# Reading a minibinder interface on a WYL domain

The surface this binder covers consists mainly of β-strands, a loop bearing two neighbouring tryptophans, and the C-terminal end of the target chain. The target is a WYL domain-containing protein from Caudoviricetes, possibly just one domain of it, and the binder is a helical miniprotein of 93 residues. All structures and binding effects here come from computation, not experiment.

Target sequence: MSKPAQYRVYAYTKRVAAQRPYIDTEIVHMQDLQVRRWWGWQTIDEEVVPTHVKISLGAFGDTGGWVSKFTKLGTFGRDGVFTLHPHVEAKLS

Starting binder: SEYKKYAGLLNNIMDETEDFMEKNGIDDADDSEFVREVRRLLRKNSRKQVEAIVNQLQKQEDFPKVKSMAARILAVAEEVLAEMEAEAAAAAQ

Predicted complex (target, then binder):
Amino acid sequence: MSKPAQYRVYAYTKRVAAQRPYIDTEIVHMQDLQVRRWWGWQTIDEEVVPTHVKISLGAFGDTGGWVSKFTKLGTFGRDGVFTLHPHVEAKLS
Amino acid sequence: SEYKKYAGLLNNIMDETEDFMEKNGIDDADDSEFVREVRRLLRKNSRKQVEAIVNQLQKQEDFPKVKSMAARILAVAEEVLAEMEAEAAAAAQ
Repeated sequence: MSKPAQYRVYAYTKRVAAQRPYIDTEIVHMQDLQVRRWWGWQTIDEEVVPTHVKISLGAFGDTGGWVSKFTKLGTFGRDGVFTLHPHVEAKLS
Repeated sequence: SEYKKYAGLLNNIMDETEDFMEKNGIDDADDSEFVREVRRLLRKNSRKQVEAIVNQLQKQEDFPKVKSMAARILAVAEEVLAEMEAEAAAAAQ
């Protein structure tokens, strides 16, 4: 009998080539849906977080009127913990 | 979506390399036989597949990169990717 998979949402920033002229790079705020593997956390999906929500992303994904696409898959918890809706988990396992 | 496309590939590589260490009594990711096996497994793949592996492993910034199996595999994958890119550049001349 296998152990239920653990999921999290991991927030980070990255520097990318700017799309605006005369600016070399810009900072993009990201969050990843990750699953726990024996070797670490594997990203299974990612999304760009609009700049106006980046500070509010703590344990919840629907801050400042913006709604994360991950809310269709499950519920955000404290410290990045993410709980799949039962019907989604059944499909993935 | 690139993460979904190549998720199985990374998992297979991680599982195969861990199995190799266990079966051969290797407990040091710097072991030359381990590194050679990682290279062998990576070289079975296209440049795009190896690039996907590197991108996924680079998201593991919370790992001690020098002292973990995943960090060593990332280092080897980066070397292999650089070699593949050099080979493509040479072939284009």

At the start, the binder's first helix runs along target residues Arg37 to Glu46, while its third helix and the following loop meet the same stretch. Every swap is made in the binder, and each mutant is built on and compared with the current lead, the best design so far.

## 1. Tyr3His/Lys59Gln

The predicted effect of Tyr3His/Lys59Gln is weaker binding. In the starting design, Tyr3 in helix 1 lies against the target's Thr43 and Ile44 and hydrogen-bonds to Glu46. Loop residue Lys59 forms salt bridges with the target's Asp32 and Glu46. The mutant cannot be placed reliably, so its contacts are unknown. Either the smaller ring or the lost charge could be responsible.

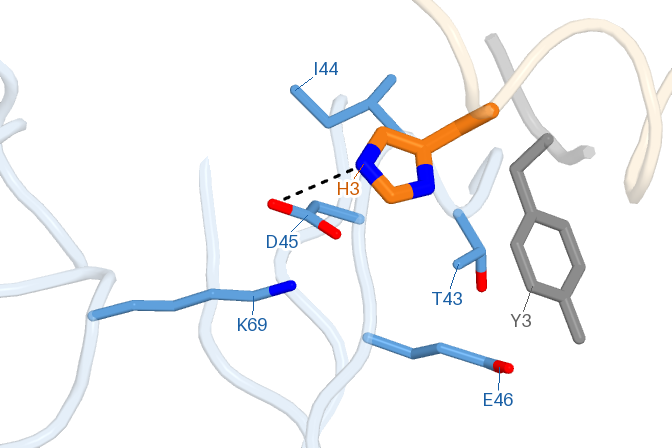
Tyr3His near target Thr43, Ile44, Asp45 and Glu46, with the old side chain gray, the new one orange and target residues blue. Here and below, any dashes link polar atoms that lie close in one sampled model; the text goes by what most predictions agree on, which may be fewer bonds.

## 2. Gln60Thr

If the binder undergoes Gln60Thr, its complex is predicted to form more readily. Loop residue Gln60 rests on the target's Trp39 and hydrogen-bonds to the Trp41 backbone, whereas the shorter threonine only grazes both. Elsewhere, binder Lys4 gains a salt bridge with the target's Asp45. Perhaps the smaller residue lets the binder settle differently, though the local contacts do not explain the gain. This mutant becomes the current lead.

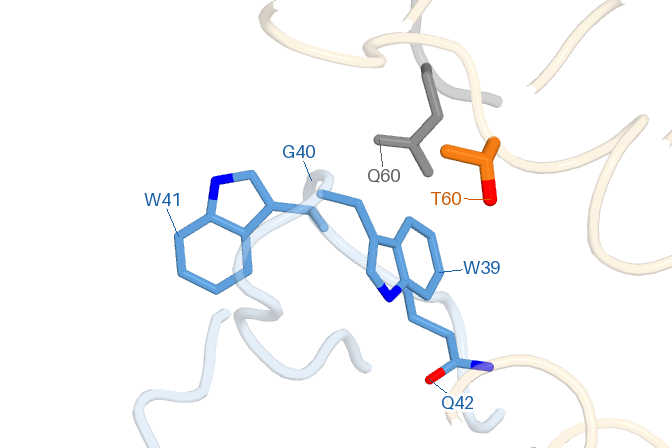
Gln60Thr beside target Trp39, Gly40, Trp41 and Gln42.

## 3. Lys4Ala/Glu61Gly

Lys4Ala/Glu61Gly, compared with the current lead, is predicted to reduce affinity. Alanine keeps the backbone hydrogen bond from position 4 to the target's Ile44, but loses the Asp45 salt bridge and the contact with Leu92. Loop position 61 makes only glancing contact before and after. The shortened side chain at position 4 is a plausible cause, although glycine may also loosen the loop.

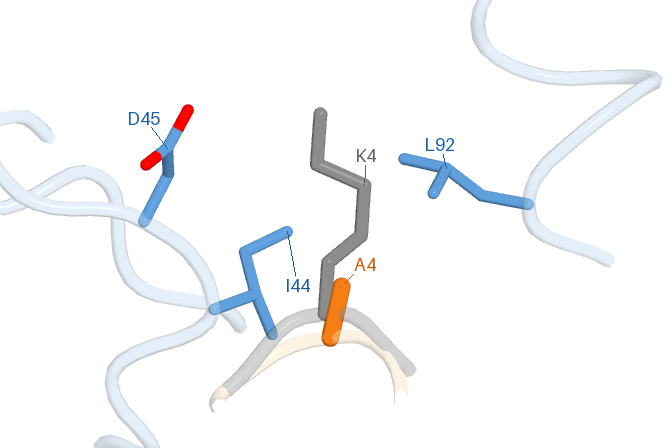
Lys4Ala near target Ile44, Asp45 and Leu92.

## 4. Met14Trp

With Met14Trp, predicted binding comes out much weaker than for the current lead. Met14, in helix 1, nestles against the target's Trp39, and the mutant has no dependable binding arrangement. A flexible methionine can mould itself to an aromatic ring, whereas a rigid, bulky indole probably cannot fit the same space.

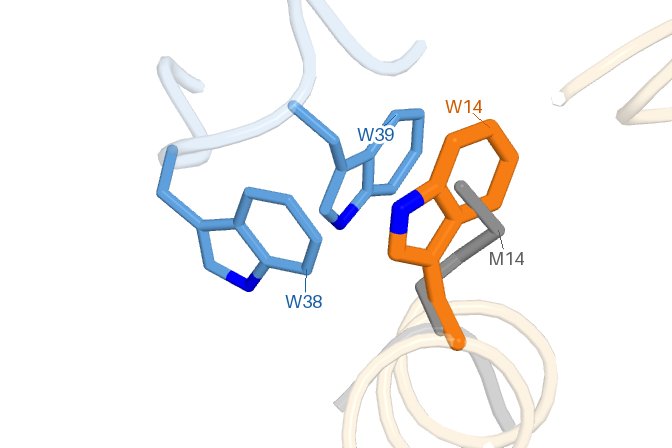
Met14Trp, laid onto the earlier design's pose, beside target Trp38 and Trp39.

## 5. Tyr3Phe/Glu18Leu

With Tyr3Phe/Glu18Leu, the modelled binder grips the target about as well as before. Phenylalanine covers the target's Thr43, Ile44 and Glu46 just as tyrosine does, suggesting that the hydroxyl is dispensable. Further along helix 1, leucine takes over glutamate's contact with the target's Trp38. The current lead stays.

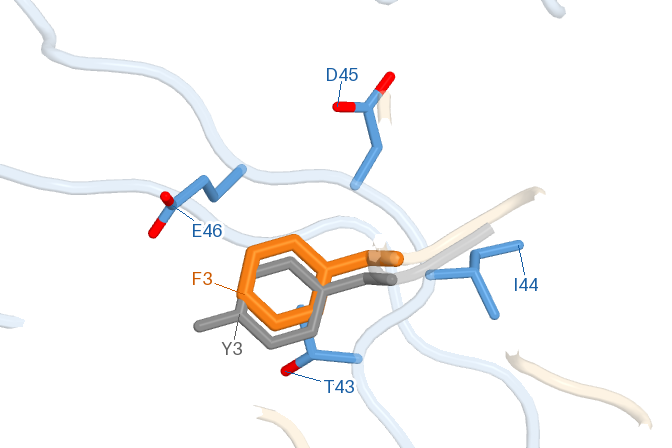
Tyr3Phe against target Thr43, Ile44, Asp45 and Glu46.

## 6. Tyr3Asn/Gln56Ala

The expected effect of Tyr3Asn/Gln56Ala is that binding gets far weaker. Asparagine removes the ring lying over the target's Thr43, Ile44 and Glu46, and alanine removes the helix 3 amide that hydrogen-bonds to the target's Gln42. No trustworthy complex emerges. Two holds on one strand disappear together, so their costs cannot be separated.

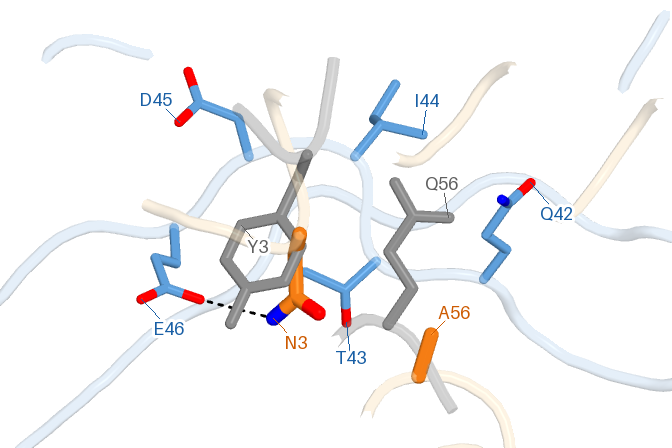
Tyr3Asn/Gln56Ala along target residues Gln42 to Glu46.

## 7. Leu10Glu/Asn11Ala

If the binder undergoes Leu10Glu/Asn11Ala, the complex is expected to form much less readily. In helix 1, Leu10 leans on the target's Trp39, while Asn11 hydrogen-bonds to that tryptophan and touches Arg37. The mutant's position is uncertain. Burying a carboxylate where leucine sat would be costly, and alanine cannot supply the side-chain hydrogen bond, so both swaps may contribute.

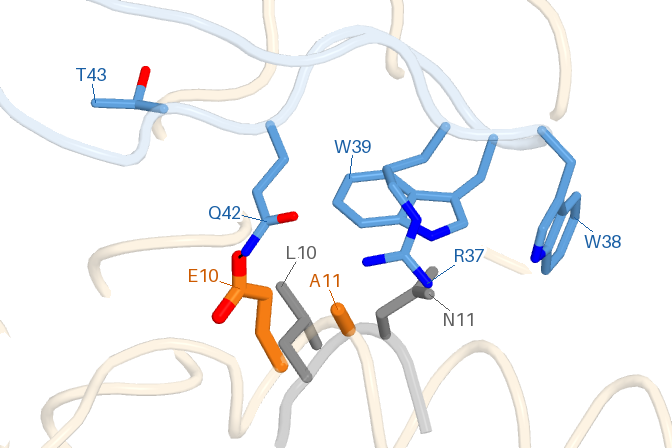
Leu10Glu/Asn11Ala near target Arg37, Trp38, Trp39 and Gln42.

## 8. Leu10Trp/Met14Ala

Leu10Trp/Met14Ala is predicted to reduce affinity sharply relative to the current lead. The original residues sit one helical turn apart, both against the target's Trp39, and the mutant yields no reliable placement. Enlarging one while shrinking the other keeps the patch hydrophobic but probably spoils its shape.

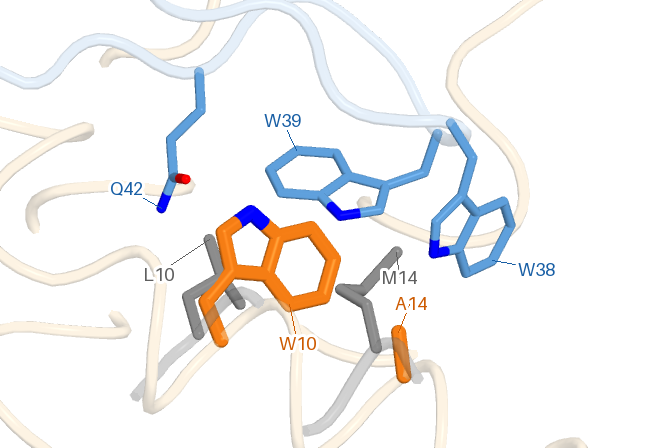
Leu10Trp/Met14Ala, laid onto the earlier design's pose, near target Trp38, Trp39 and Gln42.

## 9. Lys4Leu/Gly8Asn

With Lys4Leu/Gly8Asn, computed binding comes out stronger than for the current lead. Leucine gives up the salt bridge to the target's Asp45, but keeps the backbone bond to Ile44 and fits against both Ile44 and Leu92. Gly8 has no lasting contact, whereas asparagine touches the target's Leu92 and hydrogen-bonds to the backbone of Lys91 and Ser93.

Together the swaps appear to fasten helix 1 to the target's C-terminal end, though neither is tested alone. Both carry forward in the new lead.

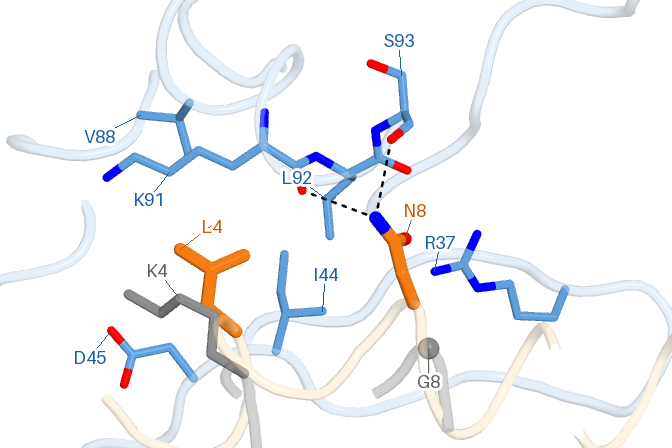
Lys4Leu/Gly8Asn near target Ile44, Asp45, Lys91, Leu92 and Ser93.

## 10. Lys59Arg

With Lys59Arg, the binder is predicted to grip the target less well. Arginine retains the hydrogen bond to the target's Tyr12 and the Glu46 salt bridge, but loses Asp32 and Thr43. Nearby, binder Gln56 also loses contacts. The charge is unchanged, so the site seems to suit lysine's compact ammonium group better than a broad guanidinium.

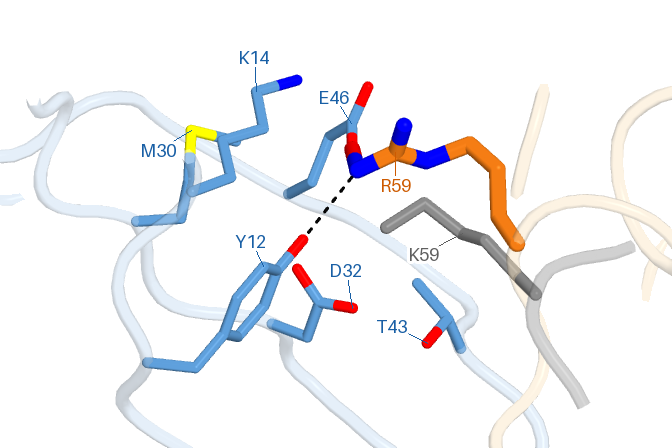
Lys59Arg among target Tyr12, Asp32, Thr43 and Glu46.

## 11. Ala7Gly/Gln56Asn

The computed effect of Ala7Gly/Gln56Asn is a weaker interaction. Glycine keeps its position's backbone bond to the target's Gln42 and adds one to Arg37. Asparagine keeps the hydrogen bonds to the target's Gln42 and Thr43 but no longer nestles against Gln42. Binder Tyr3 also slips off the target's Thr43 and Glu46. New hydrogen bonds apparently fail to offset the looser fit, and glycine may destabilize helix 1.

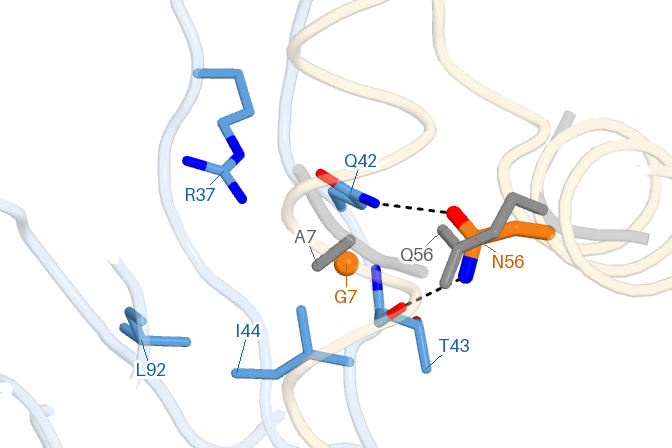
Ala7Gly/Gln56Asn near target Arg37, Gln42, Thr43 and Ile44.

## 12. Asp15His/Lys67Arg

If the binder undergoes Asp15His/Lys67Arg, the modelled complex forms about as readily as before. Histidine, in helix 1, preserves aspartate's hydrogen bond to the target's Trp38 and also lays its ring against it. Position 67, in helix 4, makes no persistent target contact with either side chain. The added ring contact brings no clear benefit here, and the lead is unchanged.

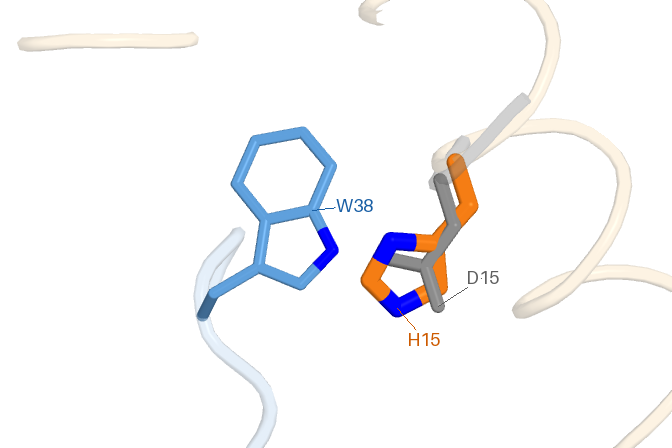
Asp15His beside target Trp38.

## 13. Leu4Met/Glu61Asp

Leu4Met/Glu61Asp is predicted to preserve the affinity of the current lead. Methionine reproduces leucine's contacts with the target's Ile44 and Leu92, so either nonpolar chain seems to serve. Aspartate withdraws from a surface that Glu61 merely brushes. Neither swap is kept.

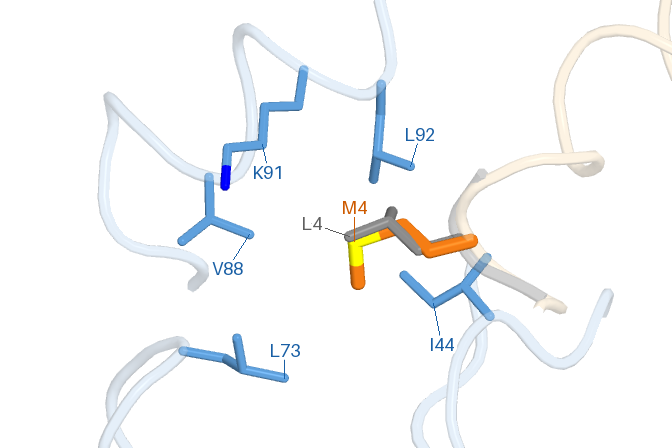
Leu4Met near target Ile44, Val88 and Leu92.

## 14. Asp15His/Arg72Lys

With Asp15His/Arg72Lys, predicted binding comes out stronger than for the current lead. His15 again hydrogen-bonds to and rests against the target's Trp38, and binder Asn8 engages the target's Ser93 more closely. Position 72, in helix 4, has no regular target contact before or after. Since Asp15His is also in the neutral mutant 12, histidine alone cannot take the credit, and the contacts do not settle the difference. Both swaps enter the lead.

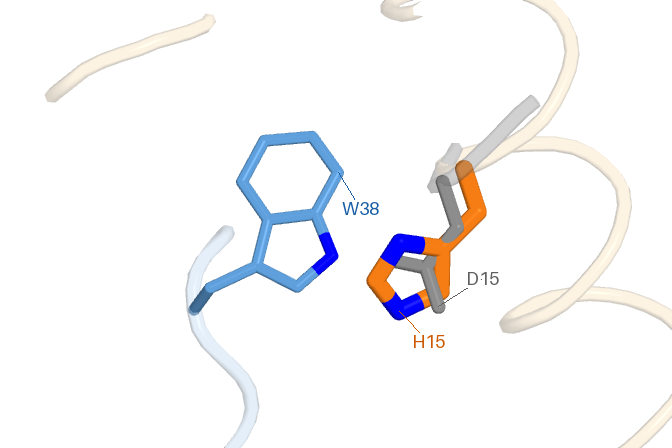
Asp15His next to target Trp38.

## 15. His15Gln

With His15Gln, the binder is expected to grip the target about equally well. Glutamine keeps the hydrogen bond to the target's Trp38 but loses the ring contact, and binder Glu61 loses a salt bridge to the target's Arg8. Neither lost contact therefore seems essential. The lead retains histidine.

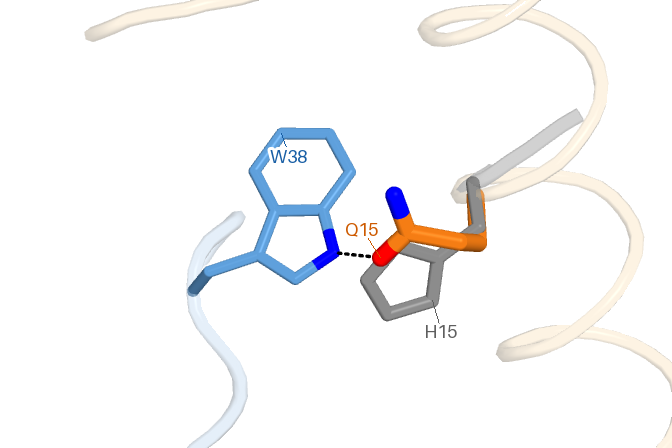
His15Gln beside target Trp38.

## 16. Lys48Glu/Asn55Phe

The predicted effect of Lys48Glu/Asn55Phe is much weaker binding. Neither helix 3 position has a stable target contact in the lead. Phenylalanine now reaches the target's Glu46, while binder Tyr3 loses Thr43, Ile44 and Asp45, and new hydrogen bonds elsewhere do not compensate. The new ring may displace Tyr3. Glu48 stays clear of the target, but its reversed charge could also matter.

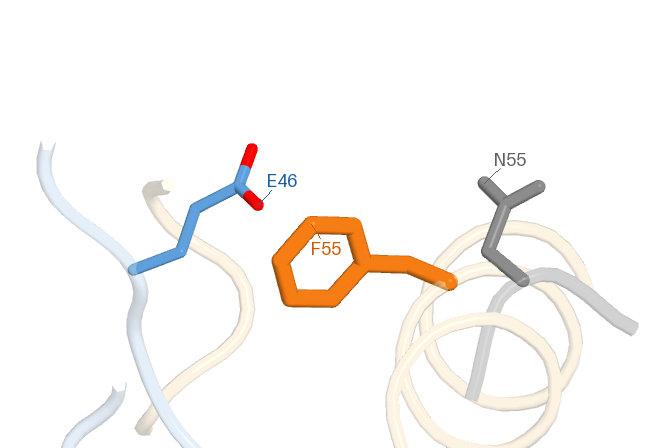
Asn55Phe beside target Glu46.

## 17. Asp62Pro

If the binder undergoes Asp62Pro, its complex is predicted to form about as readily. Aspartate skims the target's Gly40, and proline skims Gly40 and Trp39. This peripheral loop position seems to tolerate a stiffer backbone, but the swap is not adopted.

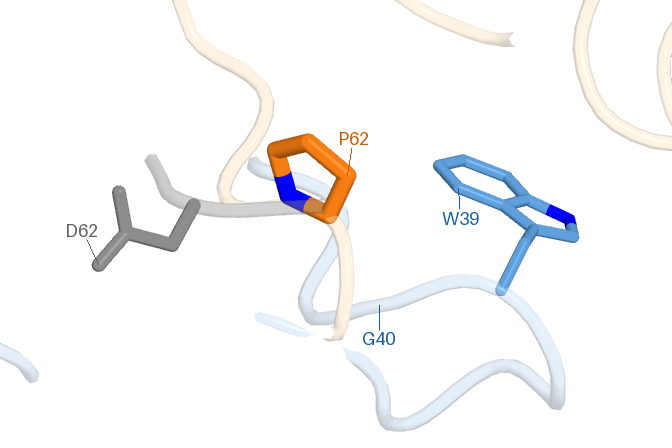
Asp62Pro near target Trp39 and Gly40.

## 18. Met14Pro

Met14Pro, compared with the current lead, is predicted to reduce affinity greatly. Methionine's reach to the target's Trp39 is removed, and no credible complex is found. Proline also lacks the backbone NH that a helix needs. Together with the tryptophan and alanine mutants, this suggests that position 14 needs a well-fitting side chain on an intact helix.

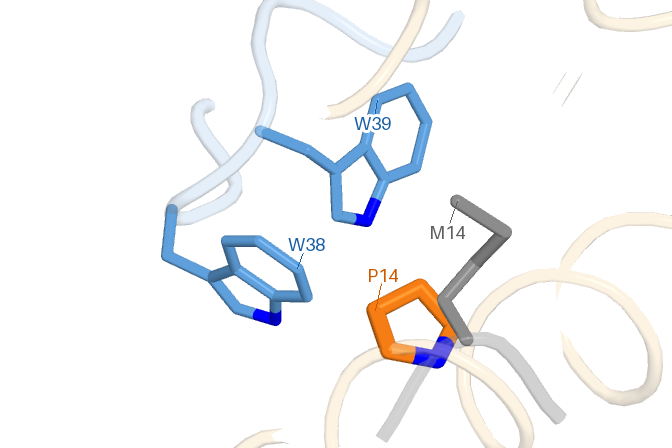
Met14Pro beside target Trp38 and Trp39.

## What this target wants

The best design is mutant 14, carrying Lys4Leu/Gly8Asn/Asp15His/Gln60Thr/Arg72Lys. It is predicted to bind far better than the starting design, and its interface is modelled with confidence.

Final binder: SEYLKYANLLNNIMHETEDFMEKNGIDDADDSEFVREVRRLLRKNSRKQVEAIVNQLQKTEDFPKVKSMAAKILAVAEEVLAEMEAEAAAAAQ

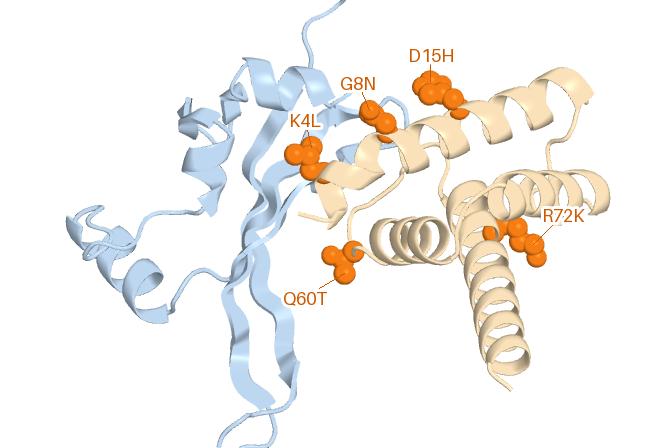
The final complex, with the target pale blue, the binder pale orange and side chains that differ from the start as orange spheres.

The predictions favor a close fit around the target's Trp39, supplied by binder Leu10 and Met14, with Asn11 hydrogen-bonding and Phe63 alongside. At the target's Trp38, position 15 can offer histidine or glutamine as a hydrogen-bonding partner.

Along the target's Gln42 to Glu46 strand, they favor tyrosine or phenylalanine at binder position 3, glutamine at 56 and lysine at 59, which also reaches the target's Asp32. Leucine or methionine at 4, paired with asparagine at 8, links this strand to the target's C-terminal end. Threonine is preferred to glutamine at 60.

The predictions disfavor tryptophan or proline at 14 and arginine at 59. With less certainty, because these swaps come in pairs, they also disfavor charge or bulk at 10, smaller side chains at 3, 4, 7, 11, 14 and 56, and an aromatic ring at 55.